# Shaping a minibinder against a carboxymuconolactone decarboxylase family protein

Our target is an actinomycete protein of the carboxymuconolactone decarboxylase family, or possibly one domain of it. The site is a mostly helical surface, with hydrophobic side chains bordered by charged ones. We start from a helical minibinder of 92 residues.

The target sequence: MVDPVSNPDETTRNRSRQLVTLGMLAARGGCERELTVHAKAALTAGLTSEELLETALHSAVYCGFPRAMEFMFTIKKVLAEHELLSAS

The starting binder: SESERERAEEIFERFKEFLKPYIRAQFRERGLPDDDEDVDRMQDLILNYSDDFLETLEDIEEGGGYDSQAELEDRLFERMLERYRREYGAGR

In silico complex, binder last:
Amino acid sequence: MVDPVSNPDETTRNRSRQLVTLGMLAARGGCERELTVHAKAALTAGLTSEELLETALHSAVYCGFPRAMEFMFTIKKVLAEHELLSAS
Amino acid sequence: SESERERAEEIFERFKEFLKPYIRAQFRERGLPDDDEDVDRMQDLILNYSDDFLETLEDIEEGGGYDSQAELEDRLFERMLERYRREYGAGR
């Protein structure tokens, strides 16, 4: 596995793949388990809580509120587990 | 870090501002009171029972889905509204 900090092309490619995956899962709907797995993978790949939340917020513009709520609530839950957002 | 959590909370607050017009429209469509206090109560309830929301959505998707986005929104909102009435409508 290539160190994301030491190889910008691989870092950019990996981060882009994580965001595309999250967006596609959110748009499909009913993918809470997969959203959870890939949100955690995105944090491991170095995406920030801000980037994940902004992506989820953006989805409300295109995916309708049920899917945007699924995405946002899933991200909130993952971040709370990592102590990056309050659980309430 | 505390700073990181504060920035994340700020983004989530922005999401809540997107959610309010949706709730207000859903209340108005049903002839329910839609002032700021009612909308805030429903929003807080949805956020407090977000696991129930996620479970409901999964059940609908696995059970054969829905015919339209409007149907999905209606079914999900009705589930949340049942809880809202139980918490705020009893005794009125």
């Amino acid at each position: 596995m290539v160190d994301p900090v030491s190889n910008p092309d691989e870092t950019t490619r990996n981060r882009s793949r994580q965001l595309v995956t999250l967006g596609m899962l959110a748009a499909r709907g009913g993918c809470e388990r997969e959203l959870t797995v890939h949100a955690k993978a995105a944090l491991t790949a170095g995406l920030t809580s801000e980037e994940l939340l902004e992506t989820a917020l953006h989805s409300a513009v295109y995916c309708g509120f049920p899917r945007a709520m699924e995405f946002m609530f899933t991200i909130k839950k993952v971040l709370a587990e990592h102590e990056l957002l309050s659980a309430s | 870090s505390e700073s990181e959590r504060e920035r994340a909370e700020e983004i989530f607050e922005r999401f809540k501002e997107f959610l309010k017009p949706y709730i207000r429209a859903q209340f108005r469509e049903r002839g329910l009171p839609d002032d700021d206090e009612d909308v805030d109560r429903m929003q807080d309830l949805i956020l407090n029972y977000s696991d129930d929301f996620l479970e409901t959505l999964e059940d609908i998707e696995e059970g054969g889905g829905y015919d339209s986005q409007a149907e999905l929104e209606d079914r999900l909102f009705e589930r949340m509204l049942e809880r809202y009435r139980r918490e705020y409508g009893a005794g009125r």

Every structure and binding effect here comes from prediction, so take them as plausible estimates rather than measurements. Each step modifies the working design, our best so far, and is compared with it.

## Helix 3 and its neighbours

We begin with E61D, and predicted affinity increases. The binder's Glu61 only grazes target Gly29 and Gly30, whereas aspartate forms a salt bridge with target Arg67. The shorter side chain seems to place its charge well enough to outweigh the nearby negative charge of target Glu70. Asp61 enters the working design.

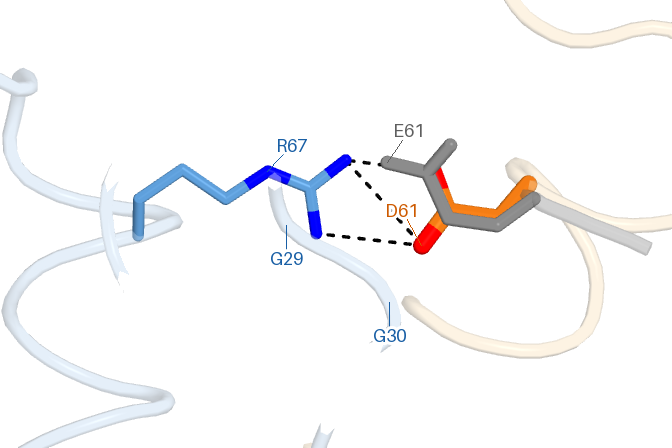
E61D beside target Gly29, Gly30 and Arg67, with the old side chain gray, the new one orange and target residues blue. Only one of the repeated predictions is pictured each time, with dashes for its possible hydrogen bonds; the text counts only contacts that most of the models share.

Next, L54I leaves predicted affinity essentially unchanged. Leucine touches target Glu32, Glu70 and Phe73, while isoleucine retains only Phe73, suggesting that the glutamate contacts add little. We keep leucine.

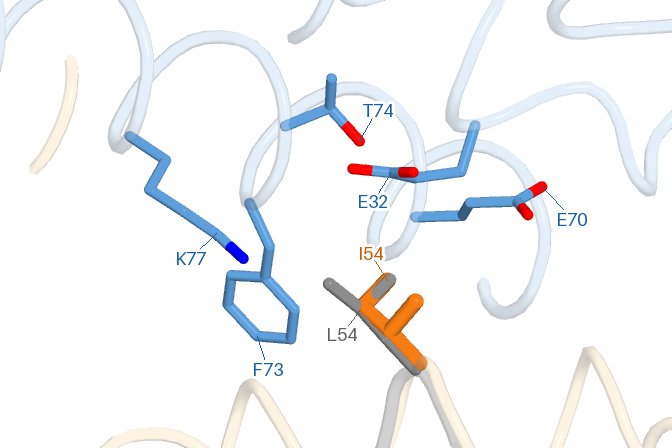
L54I with target Glu32, Glu70 and Phe73.

F12S+F18S+L57Q underperforms in silico. Binder residue 12 trades packing against target Met72 and Lys76 for a hydrogen bond to that lysine, and residue 18 keeps only target Phe65. Gln57 hydrogen-bonds to target Glu70 but leaves Pro66 and Arg67, and the Asp61 salt bridge disappears. Lost hydrophobic packing is a plausible cause, though we cannot single out one replacement.

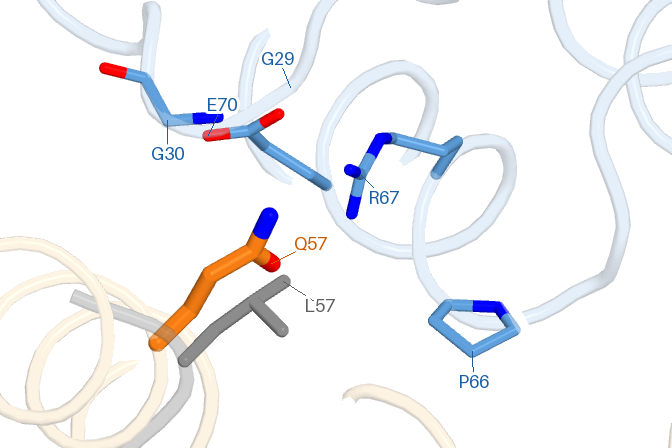
L57Q with target Pro66, Arg67 and Glu70.

With S50T+D51E+E73D, predicted affinity holds steady. On the binder, residue 50 still meets target Phe73, and residue 73 still meets target Pro66. Glu51 gives up aspartate's salt bridge to target Lys77, so that pairing looks dispensable. The working design stays as it is.

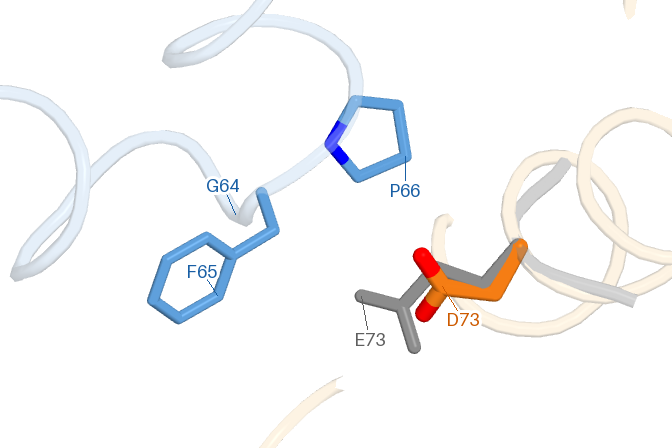
E73D near target Phe65 and Pro66.

## The ends of the interface

R5I performs on a par with the working design in silico. Near the start of helix 1, arginine rests against target Leu84, and isoleucine shifts to Leu85 and Ser86. A hydrophobic side chain brings no evident advantage beside the target's tail.

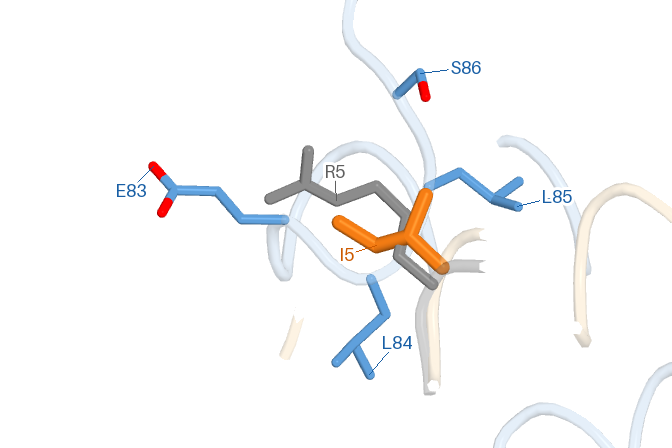
R5I with target Leu84, Leu85 and Ser86.

On helix 4, E73V makes no appreciable difference to predicted affinity. Valine lies against target Pro66 just as glutamate does, so this contact apparently needs no charge. Neither of these replacements is kept.

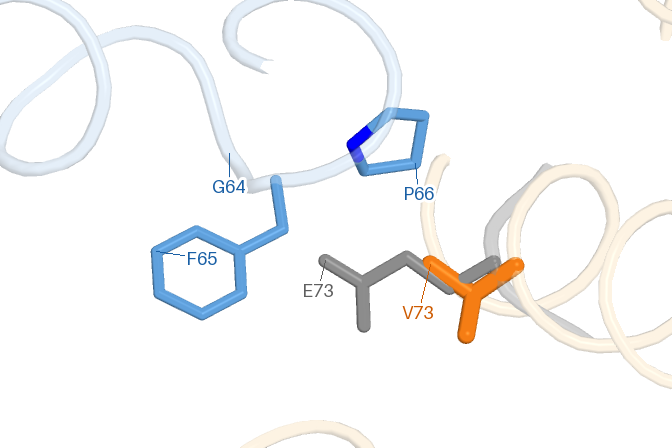
E73V near target Phe65 and Pro66.

## Around target Met69 and Glu70

For D51E+F53K+L54I, predicted affinity decreases sharply. The binder's Phe53 sits against target Met69 and Phe73. Lysine still reaches both and hydrogen-bonds to the backbone of Met69 and Glu70, but it brings a charge into a hydrophobic patch. Meanwhile, binder Leu19 leaves Met69, Ile46 and residue 54 leave Phe73, and the salt bridges from residues 51 and 61 break. Because the other two replacements were tolerated earlier, F53K is the likeliest cause, although it is never tested alone.

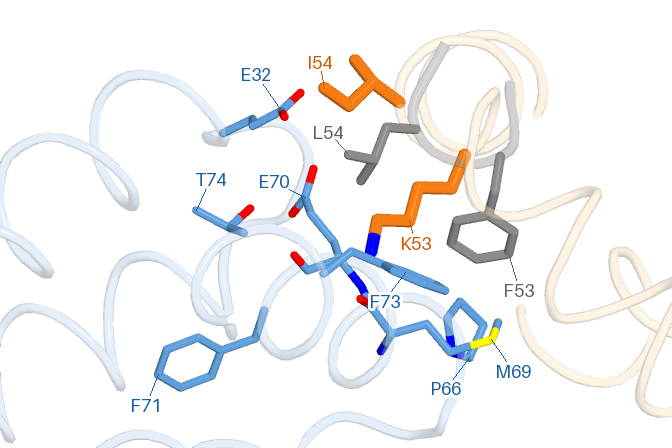
F53K+L54I with target Glu32, Met69, Glu70 and Phe73.

F15L matches the working design in silico and is not adopted. Leucine preserves phenylalanine's contacts with target Leu57, Met69 and Met72. An aromatic ring seems unnecessary here when another large hydrophobic group covers the same surface.

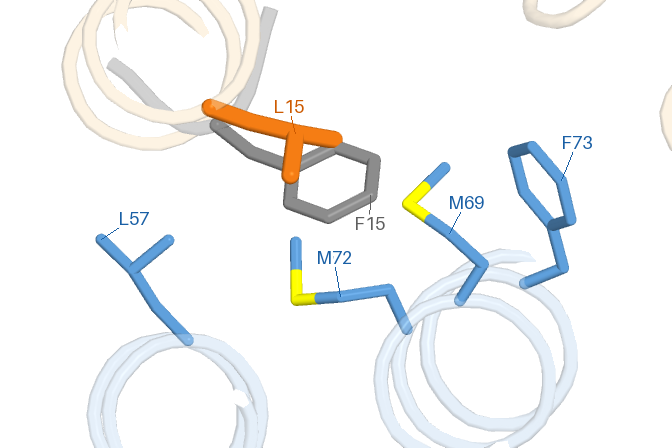
F15L with target Leu57, Met69 and Met72.

Then comes R5L+L57Y+E73K, which underperforms in silico. Binder residue 5 moves from target Leu84 to Leu85, and residue 73 stays on Pro66. Tyr57 keeps leucine's contacts and extends to target Gly29 and Gly30. However, target Arg67 loses both its salt bridge with binder Asp61 and its hydrogen bond with binder Tyr66. The tyrosine may crowd this corner, or the new lysine may repel the arginine.

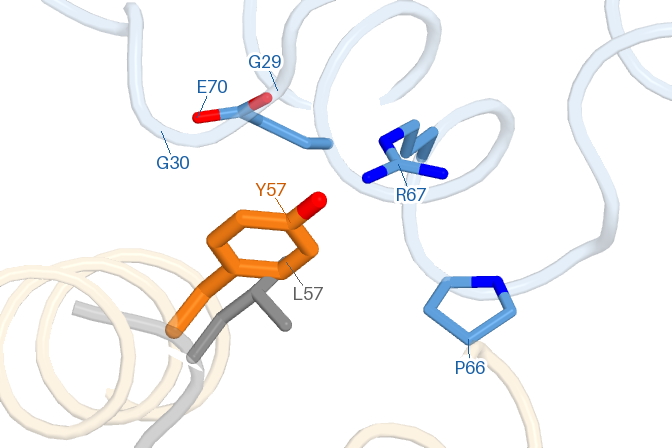
L57Y with target Gly29, Gly30, Pro66, Arg67 and Glu70.

Predicted affinity stays level with E9D+L57F+D61S, so we leave it aside. Asp9 keeps the hydrogen bonds to target Ser86 but no longer lies against Leu85. Phe57 reaches the same target glycines as tyrosine did, so a ring can be accommodated. Ser61 cannot form the Arg67 salt bridge. Perhaps added packing compensates, including binder Phe15 on target Phe73 and binder Phe53 on target Pro66.

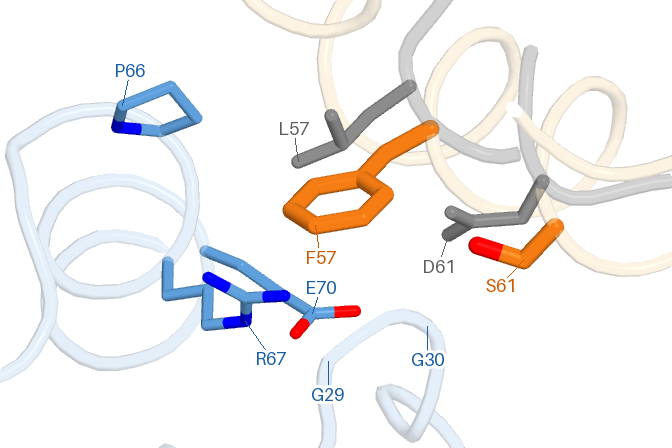
L57F+D61S with target Gly29, Gly30, Pro66, Arg67 and Glu70.

L54M also comes out even in silico. Flexible methionine reproduces leucine's contacts with target Glu32, Glu70 and Phe73. The position appears to accept several aliphatic shapes, and leucine remains.

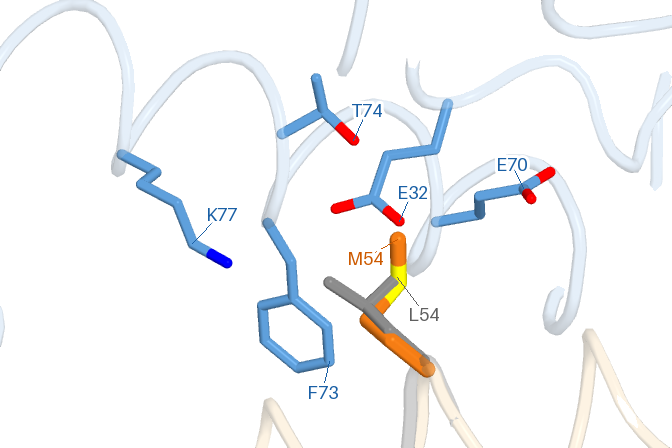
L54M with target Glu32, Glu70 and Phe73.

## The charged rim and target Phe73

R5Y leaves predicted affinity about where it was. Tyrosine keeps target Leu84, adds Leu85 and hydrogen-bonds to the backbone of Ser86. These additions bring no evident benefit, possibly because a chain end is mobile, and Arg5 stays.

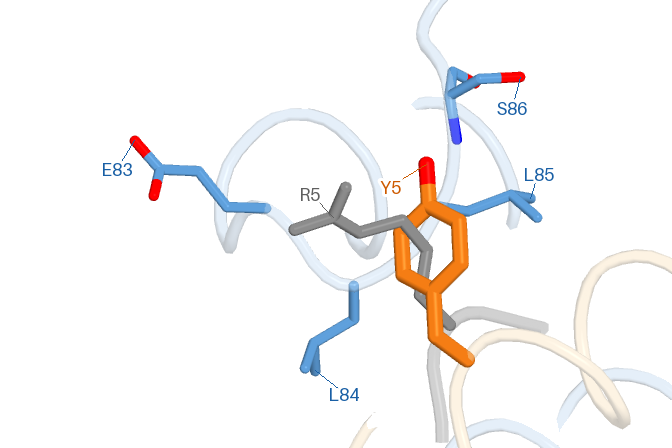
R5Y with target Leu84, Leu85 and Ser86.

On helix 2, L47M outperforms the working design in silico. Methionine stays against target Phe73, and its backbone gains a hydrogen bond to target Lys76, as does binder Ser50. Binder Phe12 now reaches target Leu53, and Phe15 reaches Phe73, while Phe18 leaves target Leu57 and the Asp51 salt bridge is lost. The gain may come from a small resettling of the whole interface. We carry Met47 forward.

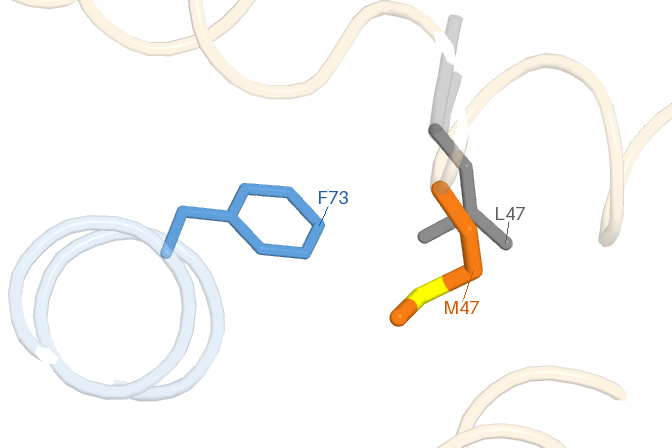
L47M beside target Phe73.

With R5H, there is no real change in predicted affinity. Arginine now touches and hydrogen-bonds to target Ser86, whereas histidine finds no lasting partner. Position 5 evidently contributes little, and we leave it alone.

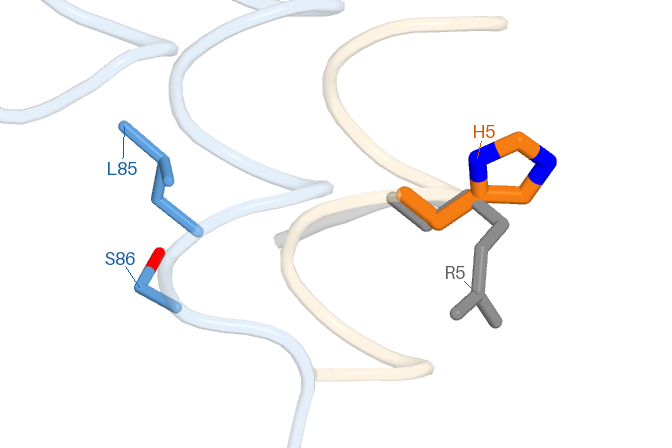
R5H near target Leu85 and Ser86.

## Along helix 1

R7H decreases predicted affinity. The binder's Arg7 forms a salt bridge with target Glu50. Histidine still touches that glutamate and hydrogen-bonds to it, but it is shorter and mostly neutral. The Ser50 hydrogen bond to target Lys76 also goes. Since this replacement comes alone, it is good evidence for arginine here, probably because of its charge and reach.

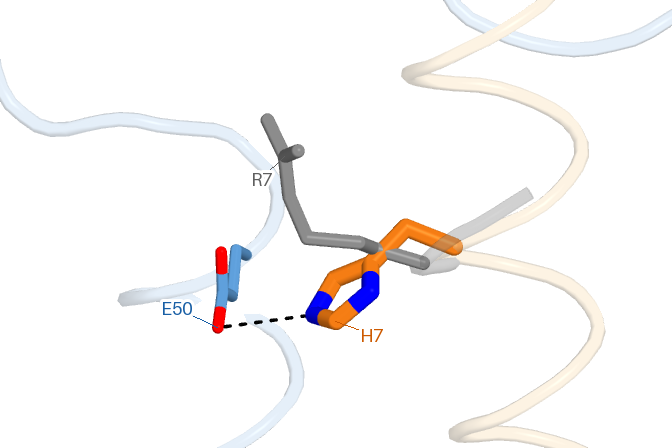
R7H beside target Glu50.

I11K+M47D+E73Y underperforms by a wide margin in silico. Lys11 forms salt bridges with target Glu50 and Glu54 but loses isoleucine's contact with target Leu57. Asp47 pairs with target Lys76 and abandons Phe73. Tyr73 adds target Arg67 to its Pro66 contact, while binder Leu72 leaves Pro66. The blame cannot be divided, but the new salt bridges seem a poor exchange for hydrophobic packing.

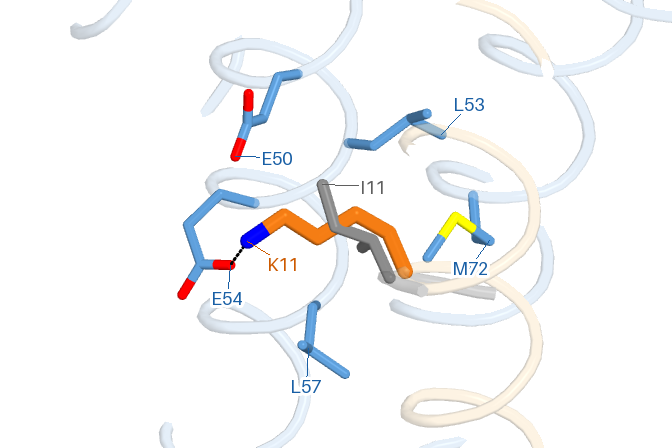
I11K with target Glu50, Leu53, Glu54 and Leu57.

Predicted affinity decreases with F15V+L57I+E62M. Val15 holds target Met69 and Met72 but falls short of target Leu57 and Phe73. Binder Ile57 adds target Pro66 and Arg67 to its Glu70 contact, and residue 62 has no stable partner before or after. Binder Ser50 again lets go of target Lys76. Given that leucine was tolerated at position 15, valine may simply be too small, though it is not tested separately.

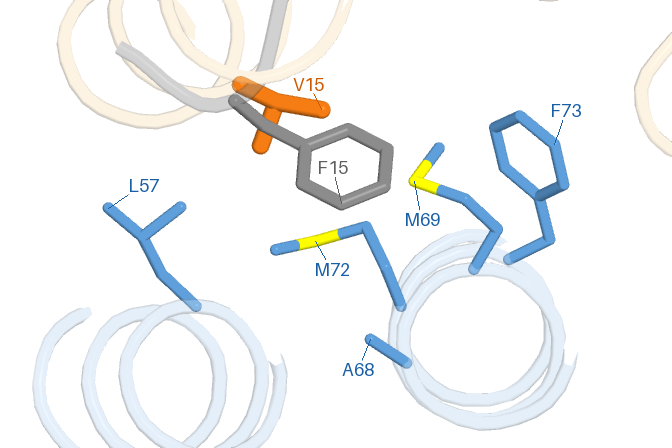
F15V with target Leu57, Met69, Met72 and Phe73.

R7Q+I11F+F12E brings a large decrease in predicted affinity. Gln7 loses the salt bridge to target Glu50 and merely brushes Ser49. Phe11 keeps target Leu53 but moves from Glu50, Glu54 and Leu57 toward Ile75, Lys76 and Leu79. Glu12 gives up phenylalanine's packing against target Leu53, Met72 and Leu85, and hardly reaches Lys76. Together, these changes suggest that helix 1 has shifted out of its seat.

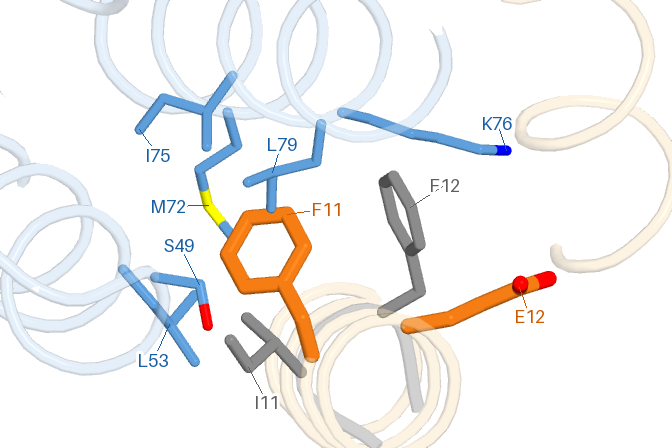
I11F+F12E with target Leu53, Met72, Ile75, Lys76 and Leu79, the old binder laid onto the new pose.

I11V+F18A+M47V outperforms the working design in silico. Val11 keeps target Leu53 and Glu54 but releases Glu50 and Leu57. Ala18 keeps target Phe65 and leaves Ala60. Val47 stays on target Phe73, although the hydrogen bonds from binder residues 47 and 50 to Lys76 vanish. Elsewhere, binder Ala8 meets target Ser49, and Glu9 gains contacts with Leu85 and Ser86. Smaller nonpolar side chains may let the helices settle better, but the contacts do not clearly explain the gain or credit any one replacement. We keep all three.

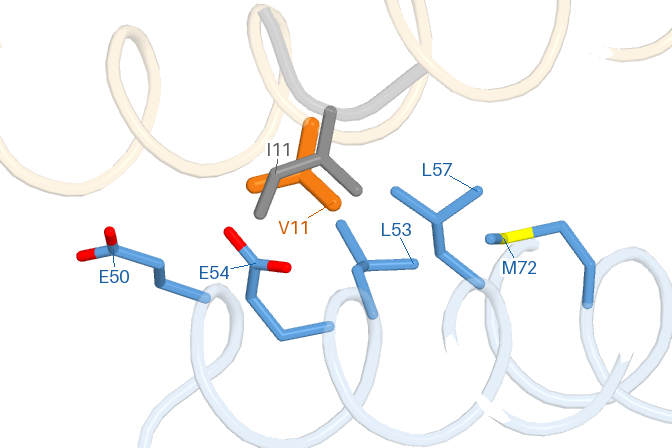
I11V with target Glu50, Leu53, Glu54 and Leu57.

## The whole interface

That last design is the best overall. It carries I11V+F18A+L47V+E61D relative to the start, which it far outperforms in silico, and its interface is predicted with confidence.

The final binder: SESERERAEEVFERFKEALKPYIRAQFRERGLPDDDEDVDRMQDLIVNYSDDFLETLEDIDEGGGYDSQAELEDRLFERMLERYRREYGAGR

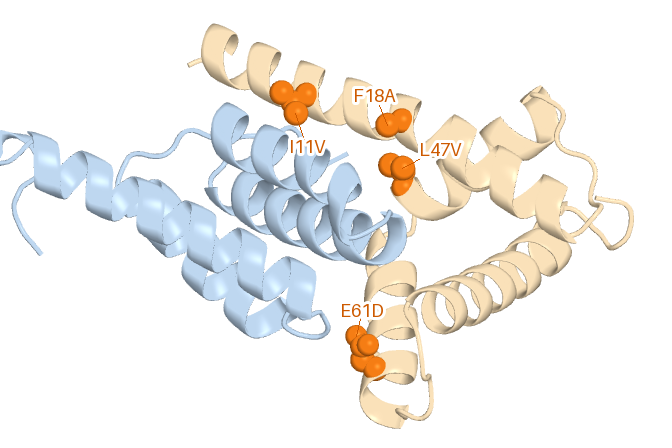
The final complex, with the target pale blue, the binder pale orange and side chains that differ from the start as orange spheres.

So what does this target want? The predictions favor hydrophobic coverage of target Phe65, Met69, Met72 and Phe73. On the binder, that means phenylalanine at 12 and 53, phenylalanine or leucine at 15, and nonpolar side chains at 47 and 54, supported by the untested Leu19, Tyr22 and Ile46. Valine at 11 and 47 and alanine at 18 do well together, so extra bulk is not needed everywhere.

At the rim, the predictions favor binder Arg7 opposite target Glu50, and Asp61 opposite target Arg67, although serine at 61 is tolerated alongside phenylalanine at 57. Binder Arg14 also pairs with target Glu54 but is never varied. Position 5 is permissive, and position 73 accepts valine or aspartate.

The predictions argue against replacing Arg7 and, on the evidence of combined replacements, against charges at binder positions 11, 12, 47 and 53, a large ring at 11, or a small side chain at 15. Above all, they favor preserving the hydrophobic centre over trading it for new polar contacts.